Researcher: The target is an Smr domain-containing protein from an unclassified gammaproteobacterium, possibly just one domain of it. The site spans helices and neighbouring loops, and the binder is a nanobody.

Target sequence: MKRFQERGIECLDLHGVRHHEVEEVVLDFCLSQQNFIPLKIICGNSKKMIDLCEKSLNNSEITYQMQRYGIILITKI

Starting nanobody: QVQLVESGGALVQPGGSLRLSCAASGFITGAYLMRWYRQAPGKEREWVAGMIVQNNIKSYEDSVKGRFTISRDDARNTVYLQMNSLKPEDTAVYYCNVKLGTKYWGQGTQVTVSS

Backbone model:
Amino acid sequence: MKRFQERGIECLDLHGVRHHEVEEVVLDFCLSQQNFIPLKIICGNSKKMIDLCEKSLNNSEITYQMQRYGIILITKI
Amino acid sequence: QVQLVESGGALVQPGGSLRLSCAASGFITGAYLMRWYRQAPGKEREWVAGMIVQNNIKSYEDSVKGRFTISRDDARNTVYLQMNSLKPEDTAVYYCNVKLGTKYWGQGTQVTVSS
Repeated sequence: MKRFQERGIECLDLHGVRHHEVEEVVLDFCLSQQNFIPLKIICGNSKKMIDLCEKSLNNSEITYQMQRYGIILITKI
Repeated sequence: QVQLVESGGALVQPGGSLRLSCAASGFITGAYLMRWYRQAPGKEREWVAGMIVQNNIKSYEDSVKGRFTISRDDARNTVYLQMNSLKPEDTAVYYCNVKLGTKYWGQGTQVTVSS
């Protein structure tokens, strides 16, 4: 995975992250960067990756919206 | 309904240590997220440390990394914040926050670091 900043927004790119690692990677990003909401998570075009990311966020009741297919914006933690 | 009570805030000298406690009424075994916030006079409340319970993931705001440690004791239904190497900049009211379906807040405990 890659973490980077784009125009003041903290971003997490899940490309190359293994499916069993997604929950930990996503939640660690959200928790560690919560002072800088909104945050962006890039899942790509994989339905499986998107589903895993959304499941992780829902299980922790983190508020998000899909900006477009595969791009998730974290709005409240 | 969960009620949270913070304790352990005190006046300490720079370099000192304190342990804050956040005791919950009832069981918080279903909680997802446990956090500490602080608010200095004239400033907005800021997140300091957090813990995602299911994954045992702990994280800290940059200015407290290496000095503060969040932990939980399920048997005592209590969340702790161990604060070491305290600085005057750490002076604030510290609040416990727990997410269990909804967010619960304590009333805060005052920490003052002053020579």

Modeller: Numbering runs sequentially along each chain, without an antibody scheme. Every structure and binding outcome here is computed rather than measured. Each design is compared with the reference, the best so far, initially the starting nanobody.

Researcher: True or false: N55S with S59D makes the nanobody a weaker binder.

Modeller: True, it is predicted to be weaker. Both substitutions are in CDR2. Neither this design nor the start docks convincingly, so contacts can't explain the loss.

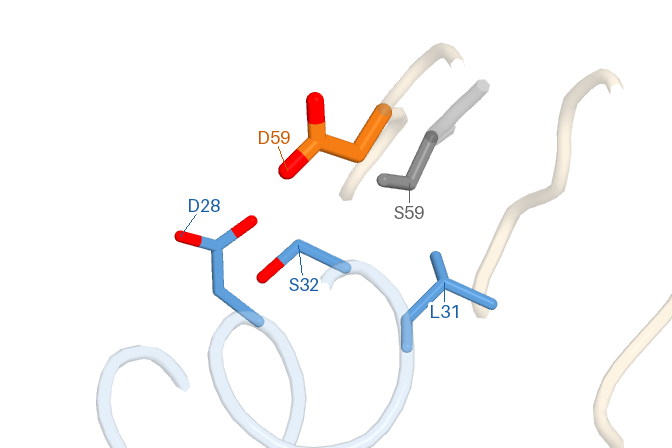
S59D near target D28, L31 and S32, with the old side chain gray, the new one orange and target residues blue. The close-ups each come from a single predicted structure, whose polar contacts are dashed; the text goes by what most predictions agree on, which may be fewer bonds.

Researcher: Is binding preserved, improved or reduced following I57V?

Modeller: Preserved, in the prediction. This CDR2 substitution trims a methyl group. The model now settles on a pose, with V57 against target E24, L27 and D28, but that brings no clear gain, so the reference stays.

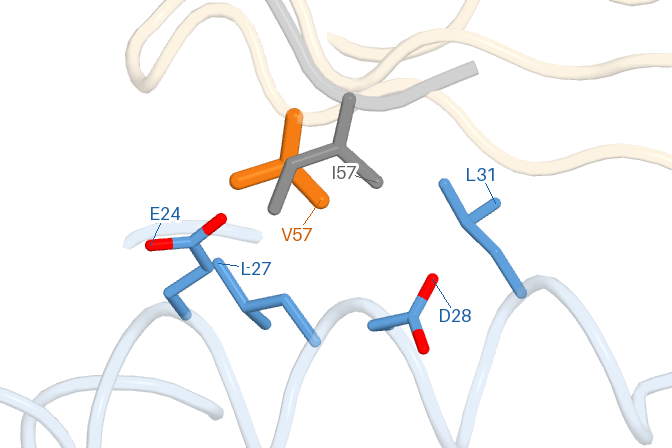
I57V beside target E24, L27, D28 and L31.

Researcher: Does Y32F with I57D strengthen binding?

Modeller: No, predicted binding gets weaker. CDR1 loses a hydroxyl and CDR2 gains a negative charge. That charge might clash with the target's acidic helix, but there is no reliable pose to check.

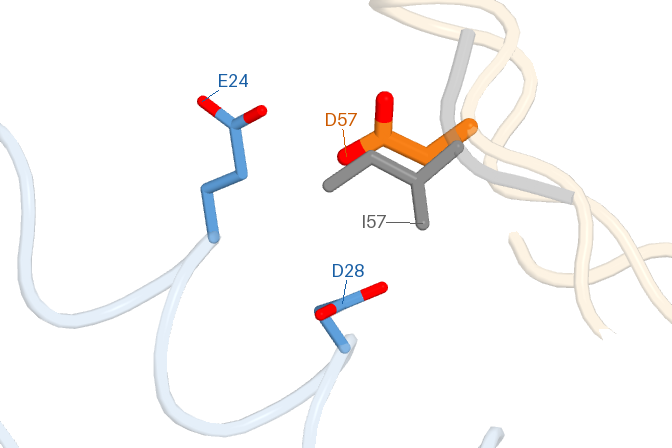
I57D near target E24 and D28, with the old binder laid onto the new pose.

Researcher: Hypothetically, would L33G with G101L make binding worse or better?

Modeller: Worse, by the prediction. A leucine leaves CDR1 and another replaces a flexible glycine in CDR3. Either could alter loop shape, but the placement remains too uncertain to say.

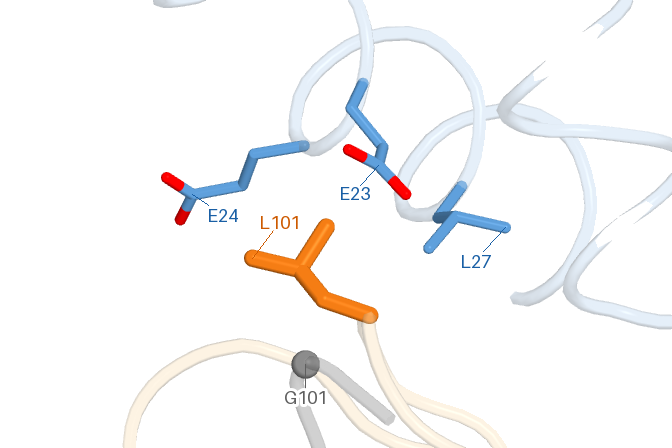
G101L near target E23, E24 and L27, with the old binder laid onto the new pose.

Researcher: Is Q54R with K58R something I'd regret ordering?

Modeller: No, it improves predicted binding and becomes the reference. Where there was no dependable pose, CDR2's R54 now forms a salt bridge with target E23 and rests against target N59, while R58 only grazes target D28. Arginine plausibly suits this acidic surface, though neither substitution is tested alone.

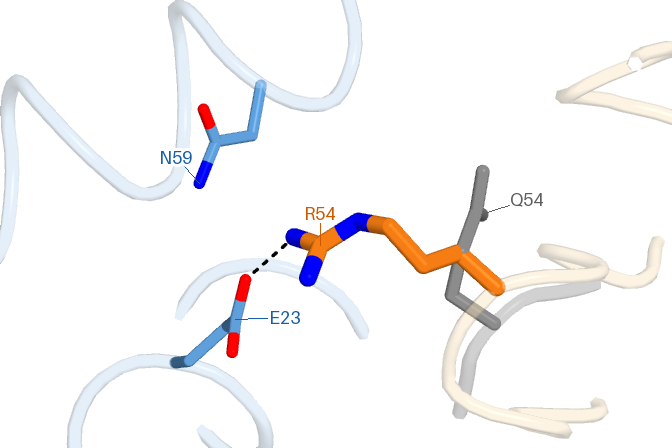
Q54R beside target E23 and N59.

Researcher: Is the Y32N, I57Y variant a stronger binder?

Modeller: No, it's predicted to be weaker. In the reference, binder Y32 lies against target N59 and S60, and binder I57 against target E24 and L27. With a smaller polar residue at 32 and a bulky ring at 57, the pose becomes uncertain. Either could be responsible.

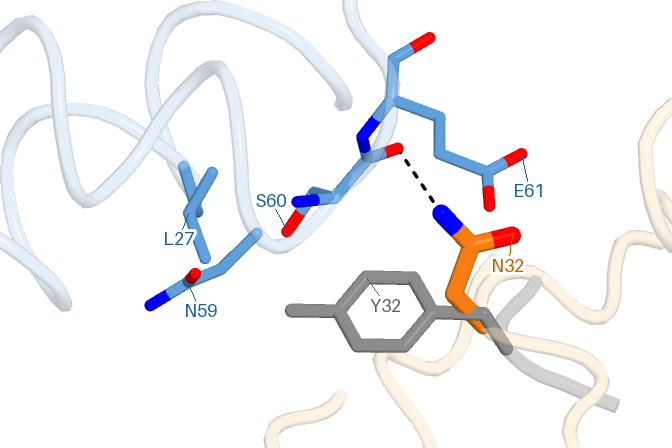
Y32N near target L27, N59, S60 and E61.

Researcher: True or false: I57E with S59D weakens binding.

Modeller: True, predicted binding is far weaker, and no credible pose remains. Binder I57 loses its packing on target E24 and L27. Binder S59 loses a hydrogen bond to target D28 and contact with target L31 and S32. Placing carboxylates beside the target's own acids probably causes repulsion.

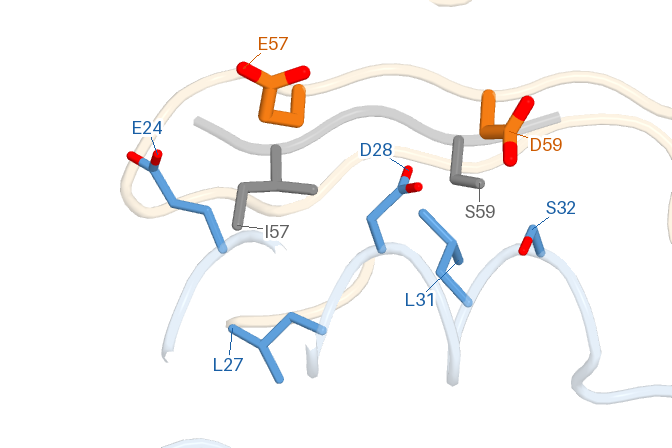
S59D and I57E near target E24, L27, D28, L31 and S32.

Researcher: Is binding preserved, improved or reduced after K99R with K103D?

Modeller: Improved, in the model, so this is the new reference. In CDR3, K99 hydrogen-bonds to the backbone of target E61, and K103 to that of target I77. R99 reaches both backbones and also leans on E61, while D103 makes no lasting contact. Binder Y32 loses its packing on target S60. Arginine's branched tip may bridge the backbones better, but the credit belongs to the pair.

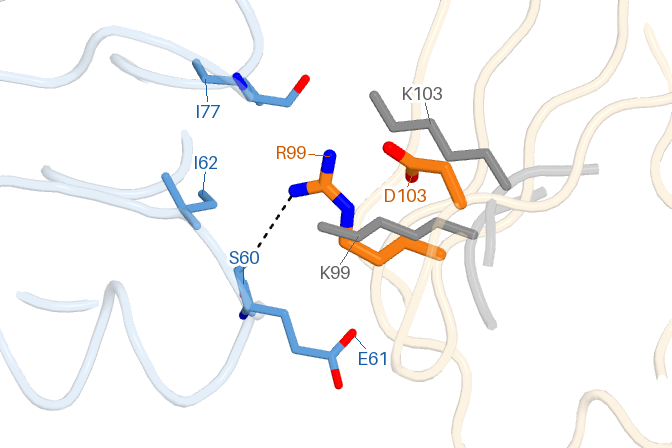
K99R and K103D near target S60, E61, I62 and I77.

Researcher: Does Y32A strengthen binding?

Modeller: Yes, it strengthens predicted binding and is carried forward. The tyrosine only brushes target N59 and S60, whereas alanine sits against target S60 and E61. Removing the ring probably lets CDR1 come closer.

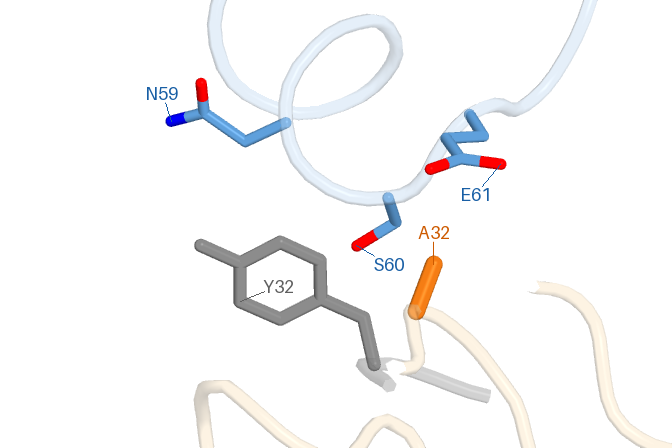
Y32A beside target N59, S60 and E61.

Researcher: On this reference, would I57V make binding worse or better?

Modeller: Worse, the model says. Valine keeps isoleucine's contacts with target E24 and D28 but misses target L27. Binder N55 also loses its hydrogen bond and packing with target E23, although binder S59 gains a bond to D28. The same substitution was neutral at the start, so the extra methyl seems to matter only in some backgrounds.

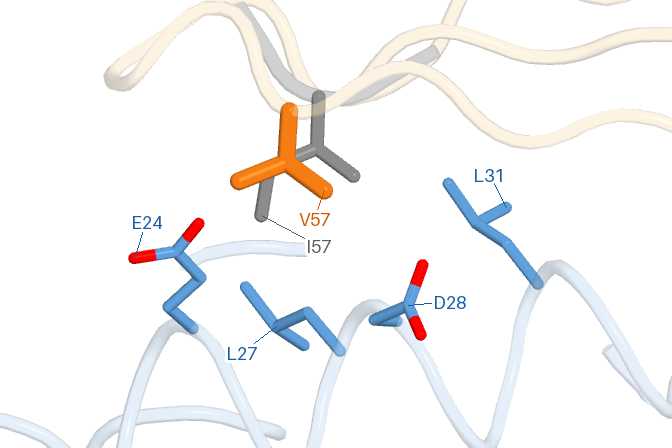
I57V beside target E24, L27, D28 and L31.

Researcher: Would I regret ordering A31S?

Modeller: Not really; predicted binding is about unchanged. Neither alanine nor serine at this CDR1 position stays in touch with the target, so the hydroxyl has no steady partner there. The reference stays.

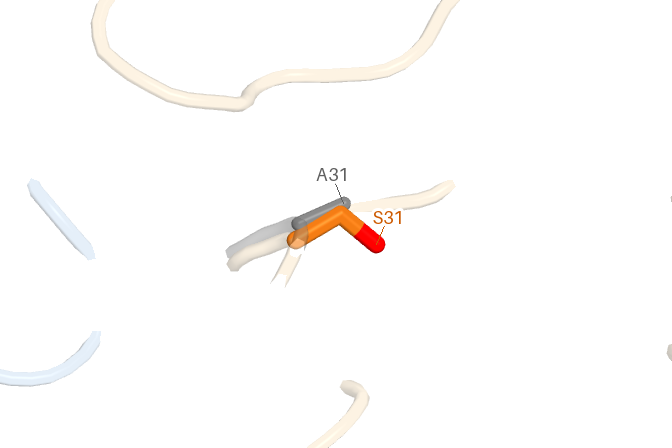
A31S, with no target residue close enough to be drawn.

Researcher: Is the N55S, I57V variant a stronger binder?

Modeller: No, it's expected to be weaker. Binder N55 hydrogen-bonds to target E23, but S55 merely skims E23 and target L27. V57 again misses L27, and binder S59 again bonds to target D28. Since I57V alone is already worse, the serine needn't be at fault.

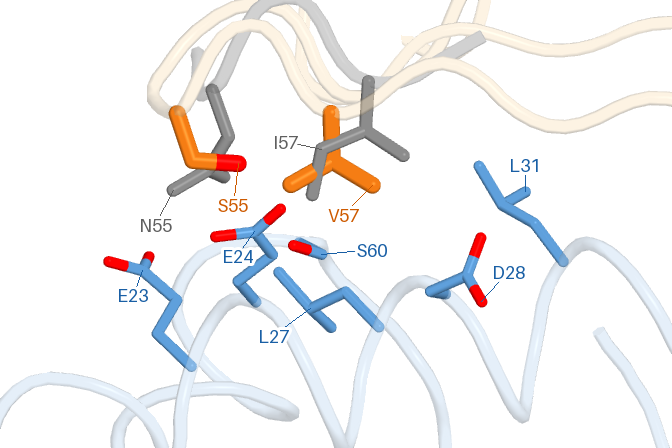
I57V and N55S near target E23, E24, L27, D28, L31 and S60.

Researcher: True or false: A31S with I52A makes it a weaker binder.

Modeller: False, it is predicted to be stronger and becomes the reference. S31 still has no steady contact and was neutral alone, which points to I52A in CDR2. Isoleucine touches target L27 and L31, alanine only L27. Elsewhere, binder L33 now meets target S60, binder Y37 meets target Q34, and binder R54 forms a salt bridge with target E61. Binder R35 loses its bond to the target I77 backbone, and binder W47 leaves target N35. The smaller side chain may let the nanobody reseat.

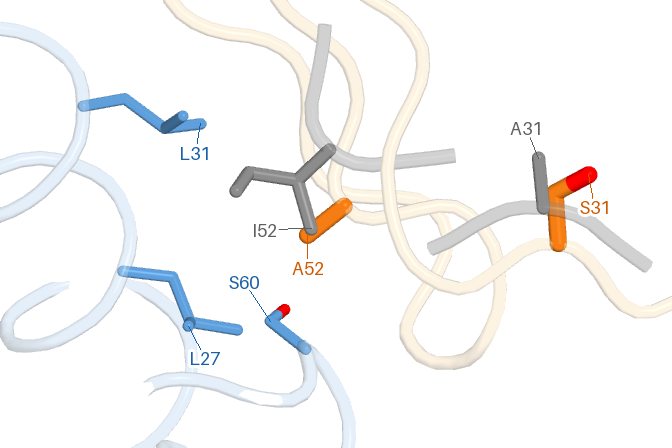
I52A and A31S, shown with target L27, L31 and S60.

Researcher: Is binding preserved, improved or reduced by N55S with N56G?

Modeller: Improved, computationally, and both are kept. S55 retains asparagine's hydrogen bond to target E23 but not its contact with target L27, which binder A52 also loses. Position 56 has no steady contact before or after. The contacts don't explain the gain; glycine might ease the CDR2 turn.

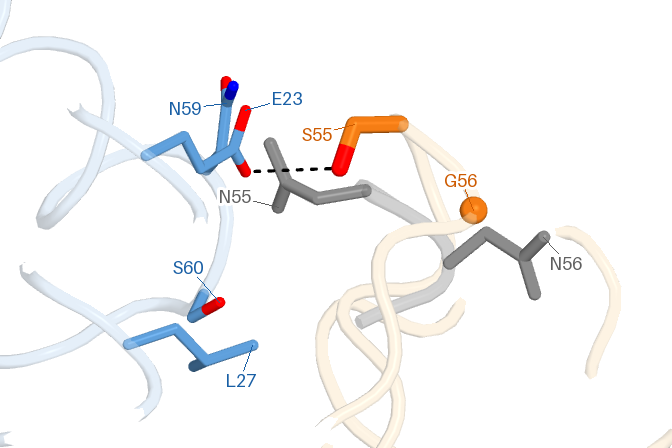
N55S and N56G near target E23, L27, N59 and S60.

Researcher: Does A32H with S59R strengthen binding?

Modeller: No, predicted binding gets far weaker. H32 keeps alanine's packing on target S60 and E61 and adds a bond to the target N59 backbone. R59 swaps serine's hydrogen bond to target D28 for a salt bridge and reaches target L31 and S32. Binder R35 gains bonds to target Q34 and the I77 backbone, and binder W47 regains target N35. However, binder Y37 loses its packing on Q34, and binder S55 and I57 lose their hold on target E23. The added bulk may shift the whole fit, outweighing attractive local contacts.

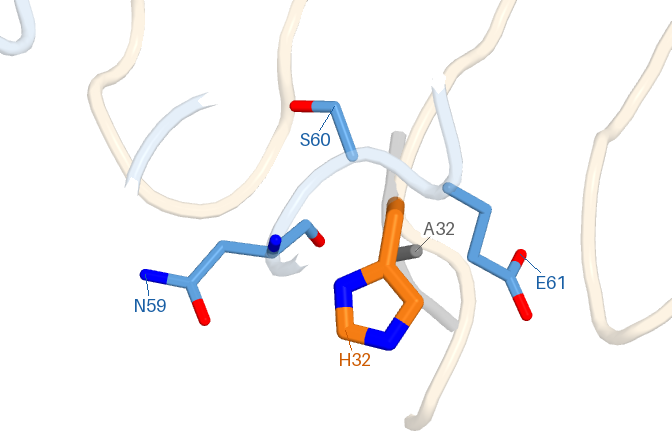
A32H beside target N59, S60 and E61.

Researcher: Would L33N with R54D make binding worse or better?

Modeller: Far worse in the prediction, with no trustworthy pose. Binder L33 gives up its packing on target S60. Binder R54 gives up a bond to the target N59 backbone and its salt bridge with target E61. Reversing that charge is a likely cause, though L33N may contribute.

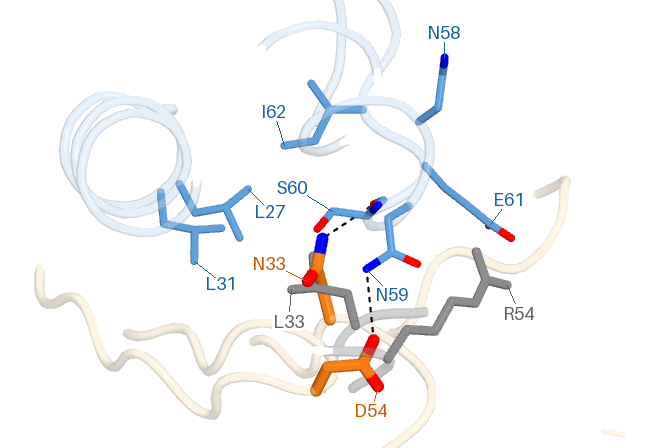
L33N and R54D near target L27, L31, N58, N59, S60, E61 and I62.

Researcher: Which design is best overall, and what does this target want?

Modeller: The best carries A31S, Y32A, I52A, Q54R, N55S, N56G, K58R, K99R and K103D. It is predicted to bind far better than the start, with a confidently modelled interface.

Its sequence: QVQLVESGGALVQPGGSLRLSCAASGFITGSALMRWYRQAPGKEREWVAGMAVRSGIRSYEDSVKGRFTISRDDARNTVYLQMNSLKPEDTAVYYCNVRLGTDYWGQGTQVTVSS

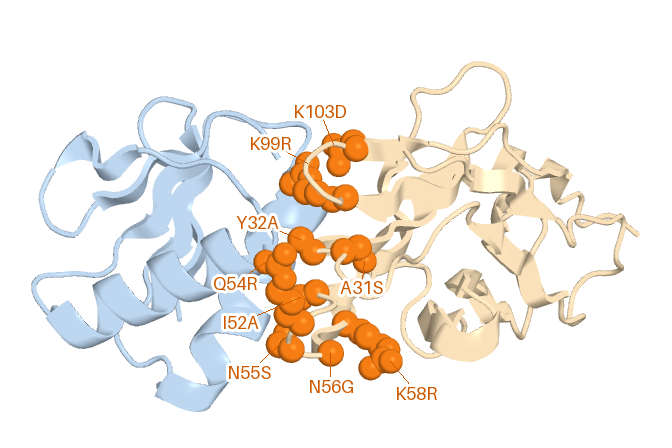
The final complex, with the target pale blue, the binder pale orange and side chains that differ from the start as orange spheres.

Modeller: The predictions favor arginines at binder positions 54 and 99, gripping the region around target E61. R54 pairs with its charge and bonds to the target N59 backbone, while R99 bonds to the backbones of target S60, E61 and I77. Binder A32 and L33 pack on S60, and the backbone of binder G101 bonds to E61.

Along the acidic helix, they favor small hydrogen-bond donors, with binder S55 at target E23 and binder S59 at target D28, and isoleucine at 57 against target E23 and E24. The nanobody's framework helps too, with Y37 bonding to target Q34 and W47 covering target L31, S32 and Q34.

Keep binder positions 32 and 52 small, and avoid shortening I57. The predictions also argue against acids at 54, 57 or 59 and bulky replacements at 32 and 59, although those warnings rest mostly on paired substitutions.